Side-chain swaps in a minibinder against a DUF551 protein

The target is a DUF551 domain-containing protein from Weeksellaceae.

Target sequence: MTKEQKIQEAYGEYWEEIKQYVNMNDGIAEVPSTVNRTEYLKKFKFIATWPDIGGFKQMLIPQSLEGLGDNNGWIKIESEEDLPKLTGLFWVMDSKYDAIGQAEWRSGRFVTRFNNLYQKDHISHYQPIEKPQPPIY

Starting binder sequence: SEDEEIEELLYQALESMYQAMSRIVVLLREAGVPEEEVERVAQALAKAYTAFHRLVERVVERLRRRMQ

All structures and binding changes here are computed predictions, not measurements.

Design 1. The starting binder, our first parent, receives Tyr18Pro, Ala46Lys and Ala48Glu. Tyr18 touches target Arg37, Phe56 and Gln58, Ala46 sits against target Thr49, Trp50, Pro51 and Phe56, and Ala48 has no steady partner. The predicted effect on binding is unfavorable. Pro18 keeps only Gln58, and Lys46 loses Pro51 and Phe56. Proline may also strain the first helix.

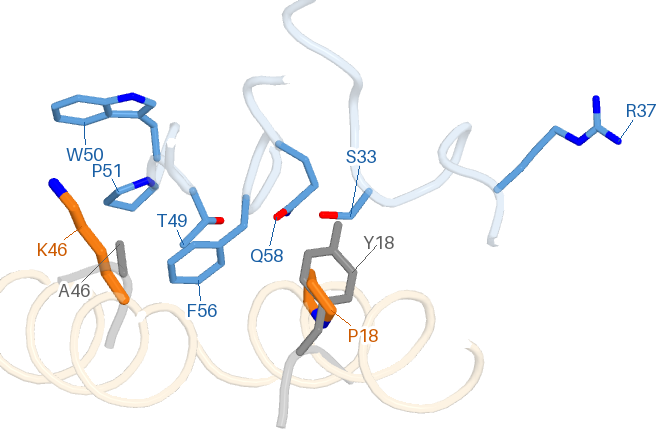
Ala46Lys and Tyr18Pro, with old side chains gray, new ones orange, and target residues including Pro51 and Phe56 blue. Here and below, any dashes link polar atoms that lie close in one sampled model; some don't hold up in repeat predictions, and the text doesn't count them.

Design 2. Tyr18Asp and Ala46Lys replace the same two neighbors of target Phe56, while Leu27Ala changes a noncontacting position. Relative to the parent, the modelled interaction is much weaker. Asp18 forms a salt bridge with target Arg37, and Lys46 touches only target Thr49. The charge pair probably cannot make up for the lost packing.

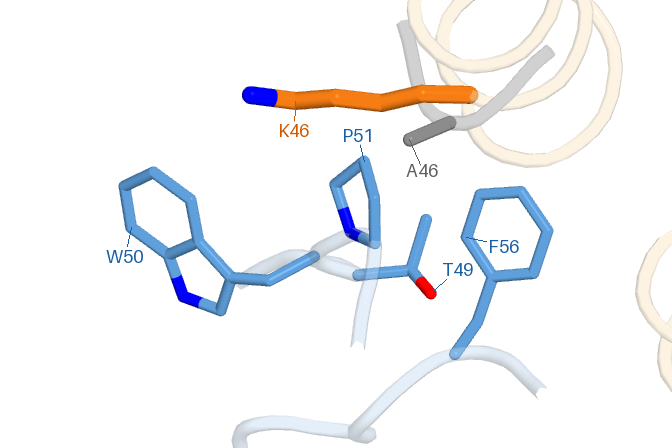
Ala46Lys beside target Thr49, Trp50, Pro51 and Phe56.

Design 3. Ala46Lys now comes with Gln43Arg and Arg54Lys. Gln43 rests on target Pro51, and Arg54 contacts target Phe46 and Ile47. What these swaps do is reduce predicted binding. Positions 43 and 54 disengage and the binder shifts. Lys46, common to all three designs, is a plausible culprit but has not been tested alone.

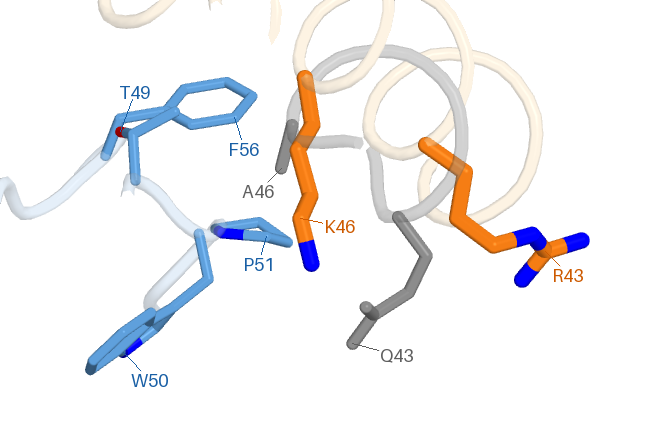
Ala46Lys and Gln43Arg near target Trp50 and Pro51.

Design 4. The swaps are Ser22Tyr, Val26Ser and Tyr49Asp. Ser22 and Val26 graze the target's Gly54 to Phe56 loop, while Tyr49 contacts target Phe46, Thr49 and Gln58. Here computed binding holds about steady, and the parent stays. Tyr22 meets target Gly55, Ser26 sits free, and Asp49 hydrogen-bonds to Thr49 and Gln58, perhaps offsetting the lost ring.

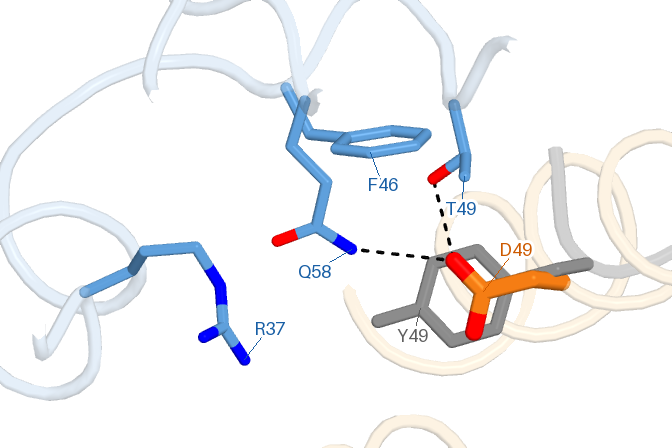
Tyr49Asp with target Phe46, Thr49 and Gln58.

Design 5. Tyr49Asp returns with Gln43Met, at the position beside target Pro51. The pair seems favorable to predicted binding, and this becomes the parent. Asp49 makes the same hydrogen bonds, while Met43 covers target Trp50 as well as Pro51. That nonpolar contact may explain the gain, though design 4 also differs at positions 22 and 26.

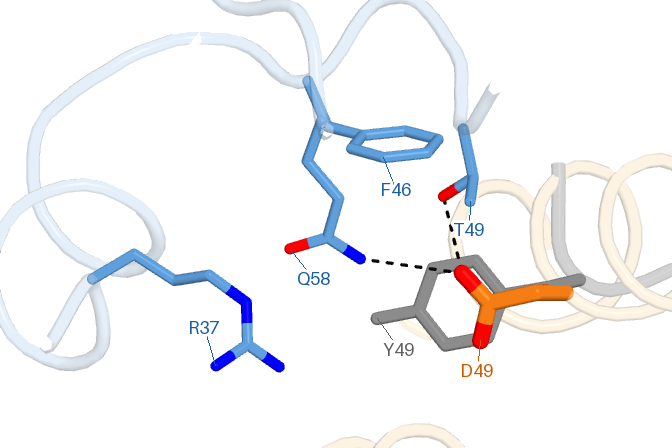
Tyr49Asp amid target Arg37, Phe46, Thr49 and Gln58.

Design 6. Glu8Asp shortens a salt-bridge partner of target Lys42, and Ala46Ile enlarges the residue facing target Trp50 and Pro51. The prediction comes out unfavorable. Both positions keep their partners, but binder Ala42 and Met43 lose hold of Pro51. Isoleucine branches close to the backbone and may crowd them away.

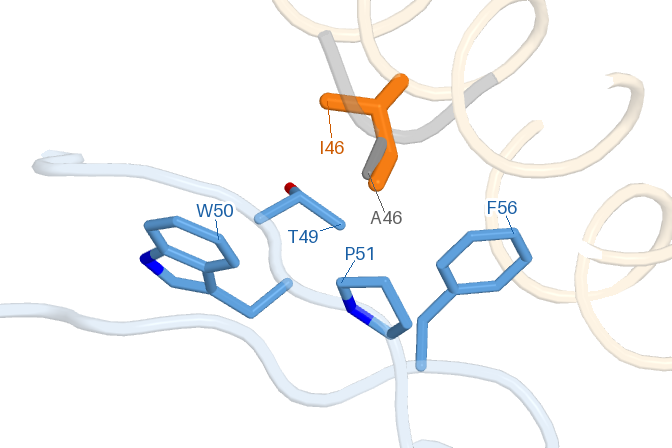
Ala46Ile against target Thr49, Trp50, Pro51 and Phe56.

Design 7. This design combines Tyr18Pro, Met43Gln and Arg64Tyr. Tyr18 contacts target Ser33, Arg37, Phe56 and Gln58, Met43 covers target Trp50 and Pro51, and Arg64 brushes target Lys42. Compared with the parent, the computed interaction is weaker. Pro18 retains only Ser33, Gln43 only Pro51, and Tyr64 nothing, so a thinner interface is the likely cause.

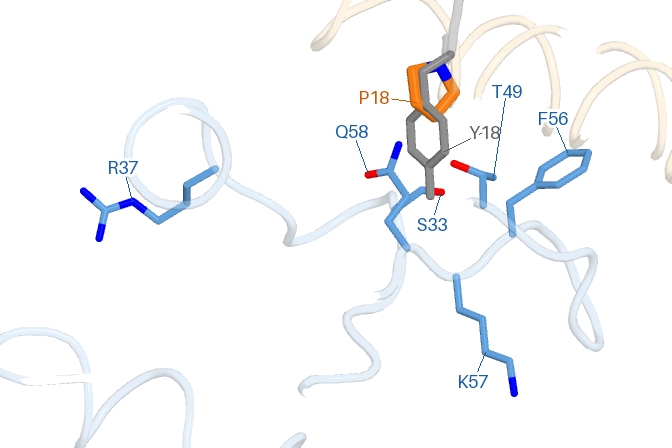
Tyr18Pro near target Ser33, Arg37, Phe56 and Gln58.

Design 8. Tyr11Phe alters a ring lying on target Leu41 and Lys42, and Val25Arg replaces a contact with target Phe56. The net effect is to reduce expected binding. Phe11 keeps only Lys42, while Arg25 leaves Phe56 to hydrogen-bond with the target backbone at Asp52 and Gly55. These bonds compete with water and may be poor compensation for nonpolar packing.

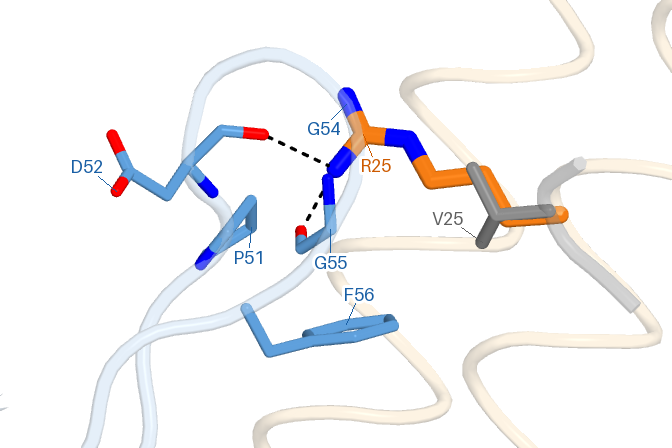
Val25Arg beside target Asp52, Gly55 and Phe56.

Design 9. Next come Tyr18Phe, Thr50Glu and His53Tyr. Tyr18 hydrogen-bonds to the backbone of target Phe56, Thr50 touches target Phe46, Ala48 and Thr49, and His53 meets target Leu41 and Phe46. Here the swaps lower modelled binding. Phe18 loses that bond, Glu50 loses Ala48, and Tyr53 keeps both partners. Binder Asp49 also loses its bond to target Gln58, so several small losses may add up.

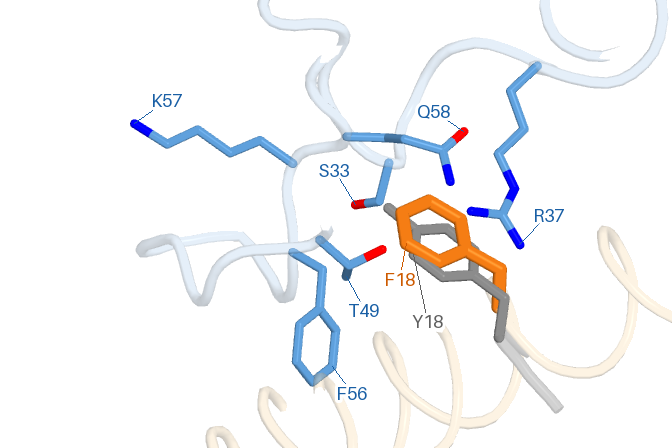
Tyr18Phe with target Ser33, Arg37, Phe56 and Gln58.

Design 10. Ala46Ser and Thr50Gln change two residues that line the target strand from Phe46 to Pro51. In the parent, they appear unfavorable to predicted binding. Gln50 adds packing against target Thr49, but Ser46 gives up target Trp50, Pro51 and Phe56. A polar hydroxyl probably suits that nonpolar patch poorly.

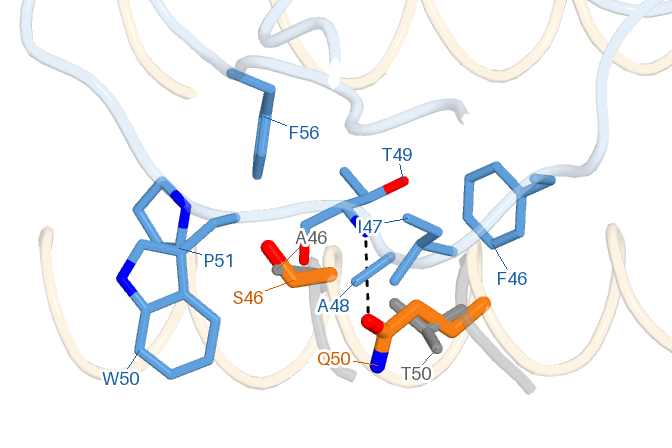
Thr50Gln and Ala46Ser along target Phe46 to Pro51.

Design 11. The swaps are Glu15Gln, Ala46Met and Asp49Leu. Glu15 pairs with target Arg37, Ala46 faces the patch around target Trp50, and Asp49 bonds to target Thr49 and Gln58. The computed effect on binding is favorable, and all three carry forward. Gln15 lies against target Asn36, Arg37 and Leu41, Met46 against target Thr49, Trp50 and Pro51, and Leu49 against target Phe56. Packing apparently outweighs the lost polar bonds, and flexible, nonpolar methionine may fit where lysine, isoleucine and serine do not.

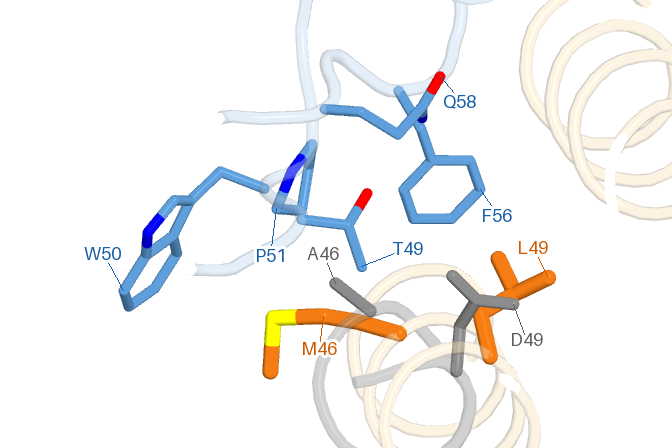
Ala46Met and Asp49Leu near target Thr49, Trp50, Pro51 and Phe56.

Design 12. Tyr11Phe is tried with Gln15Leu and Arg29Gly. Tyr11 touches target Leu41 and Lys42, Gln15 bonds to the target backbone at Asn36, and Arg29 does so at Asp52 and Ile53. Relative to the parent, the predicted interaction is stronger, making this the new parent. Gly29 makes no contact, but Phe11 and Leu15 both add target Thr38, likely forming a better nonpolar face against that helix. Tyr11Phe also appears in design 8, so a losing combination need not condemn each of its swaps.

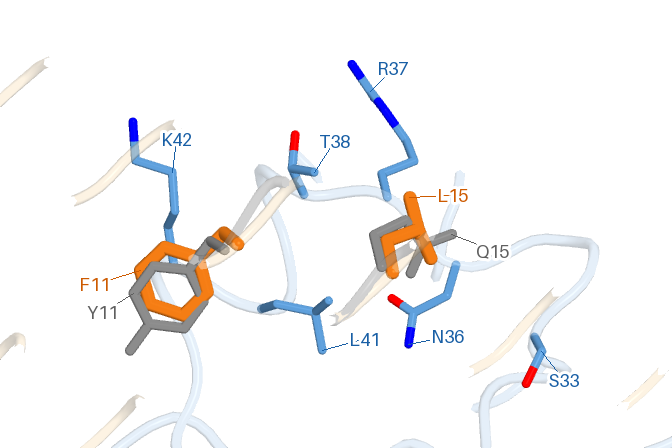
Gln15Leu and Tyr11Phe against target Thr38, Leu41 and Lys42.

Design 13. Phe11Leu and Leu15Phe exchange the side chains on target Thr38, while Met46Gln alters a contact with target Trp50. What this does is sharply reduce modelled binding. Leu11 and Phe15 both miss Thr38, and Gln46 leaves Trp50, though it bonds to the backbone of target Thr49. Side-chain shape, added polarity, or both may be responsible.

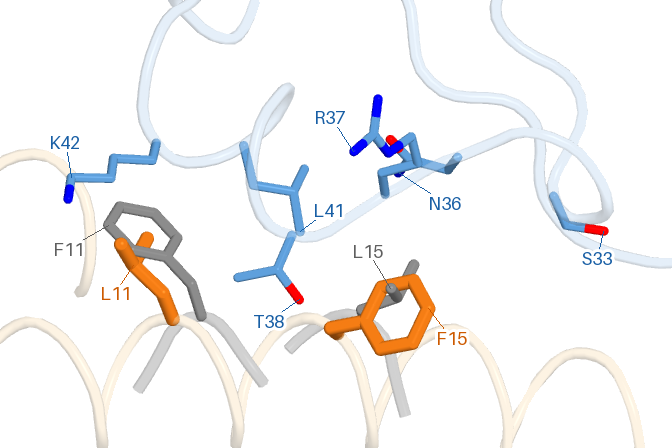
Leu15Phe and Phe11Leu beside target Thr38, Leu41 and Lys42.

Design 14. Val26Ser changes a contact with target Gly54, and Glu57Lys replaces a residue that leans on target Phe46 and bonds to its backbone. Here predicted binding falls steeply. Ser26 still touches Gly54, whereas Lys57 switches to the backbone of target Leu41 and Phe44. The charge reversal is the likelier cause, since lysine's side chain cannot accept a hydrogen bond as glutamate's can.

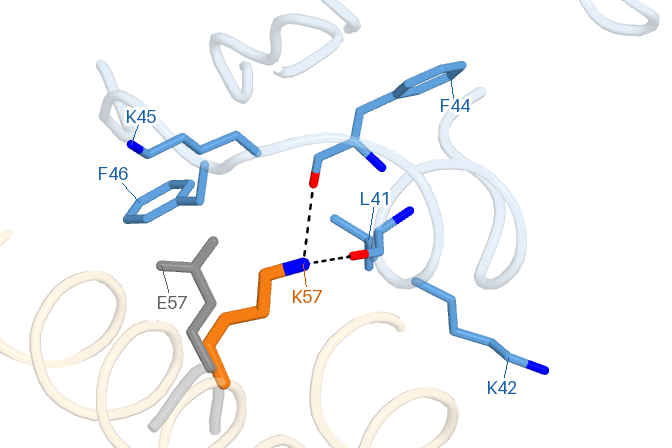
Glu57Lys with target Leu41, Phe44 and Phe46.

Design 15. Phe11Gln and Leu15Phe change the pair covering target Thr38 and Leu41, and Met43Arg replaces what is now a glancing contact with target Pro51. The set seems highly unfavorable to computed binding. The binder cannot be placed reliably on the target, so there are no contacts to explain the result.

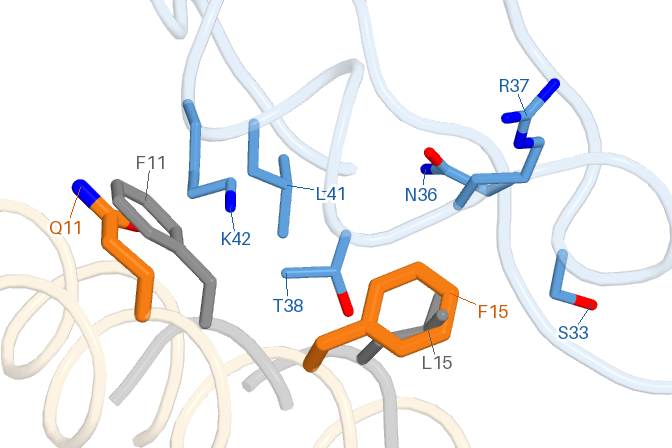
Leu15Phe and Phe11Gln with target Thr38, Leu41 and Lys42.

Design 16. This design carries Tyr18Asp, Leu49Gln and His53Tyr. Tyr18 now rests on target Thr49 and Gln58, Leu49 on target Phe56, and His53 on target Phe46. The predicted effect on binding is strongly unfavorable. Asp18 and Gln49 form new hydrogen bonds and Tyr53 reaches target Leu41, but Gln49 leaves Phe56, and binder Leu14 and Leu15 lose Leu41. Lost hydrophobic contact probably dominates.

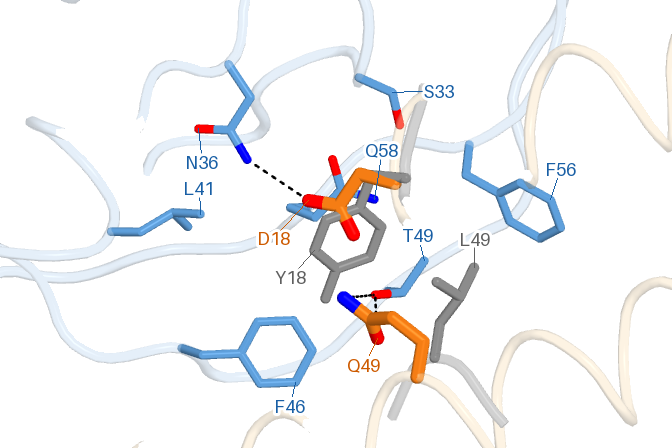
Tyr18Asp and Leu49Gln near target Asn36, Thr49, Phe56 and Gln58.

Design 17. Leu15Ile reshapes the residue spanning target Asn36, Arg37, Thr38 and Leu41, and Ala42Ile enlarges one touching target Pro51. Against the parent, the modelled interaction is weaker. Ile42 gains target Phe56, but Ile15 loses Thr38 and binder Met46 loses target Thr49. As in design 13, leucine's particular shape may matter at position 15.

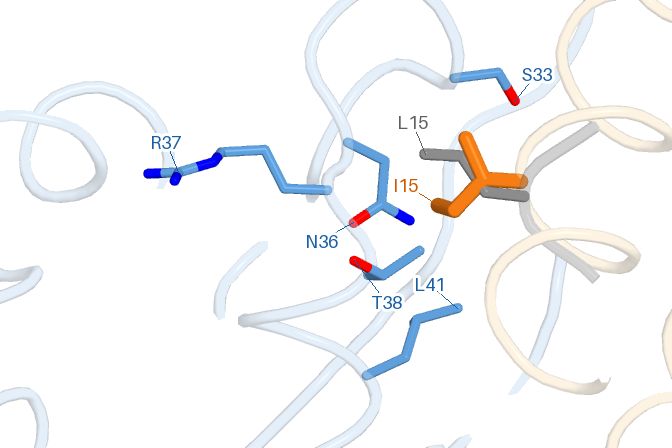
Leu15Ile beside target Asn36, Arg37, Thr38 and Leu41.

The best binder overall is design 12, predicted to bind far better than the start. It carries Tyr11Phe, Glu15Leu, Arg29Gly, Gln43Met, Ala46Met and Tyr49Leu.

Final sequence: SEDEEIEELLFQALLSMYQAMSRIVVLLGEAGVPEEEVERVAMALMKALTAFHRLVERVVERLRRRMQ

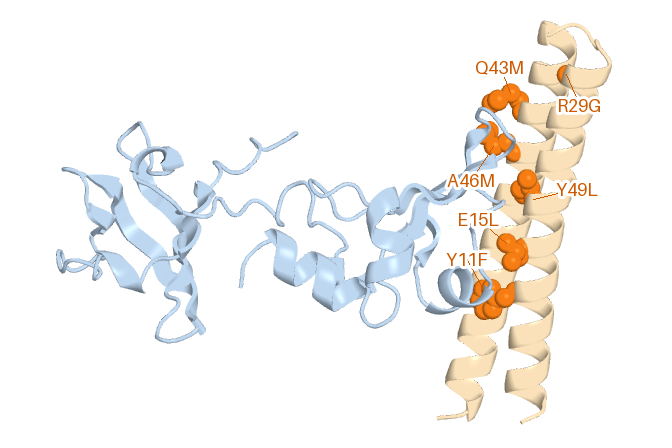
The final complex, with the target pale blue, the binder pale orange, and side chains that differ from the start as orange spheres.

The predictions favor a largely nonpolar binding face with polar contacts at its edges. On the binder's first helix, phenylalanine at 11 and leucine at 15 cover target Thr38 and Leu41, and every design that replaces Tyr18 fares worse. Binder Met21, Val25, Leu45 and Leu49 gather around target Phe56, while a flexible methionine at 46 lies along target Thr49 to Pro51. Binder Arg54 and Glu57 hydrogen-bond to the backbone around target Phe46, and binder Glu8 pairs with target Lys42.

Because the swaps come in groups, each single-position preference is an inference. With that caution, the predictions argue against charged, polar or beta-branched residues at binder position 46, arginine at 25, lysine at 57, and phenylalanine or isoleucine at 15. They generally disfavor giving up well-fitted nonpolar packing for an extra hydrogen bond or salt bridge.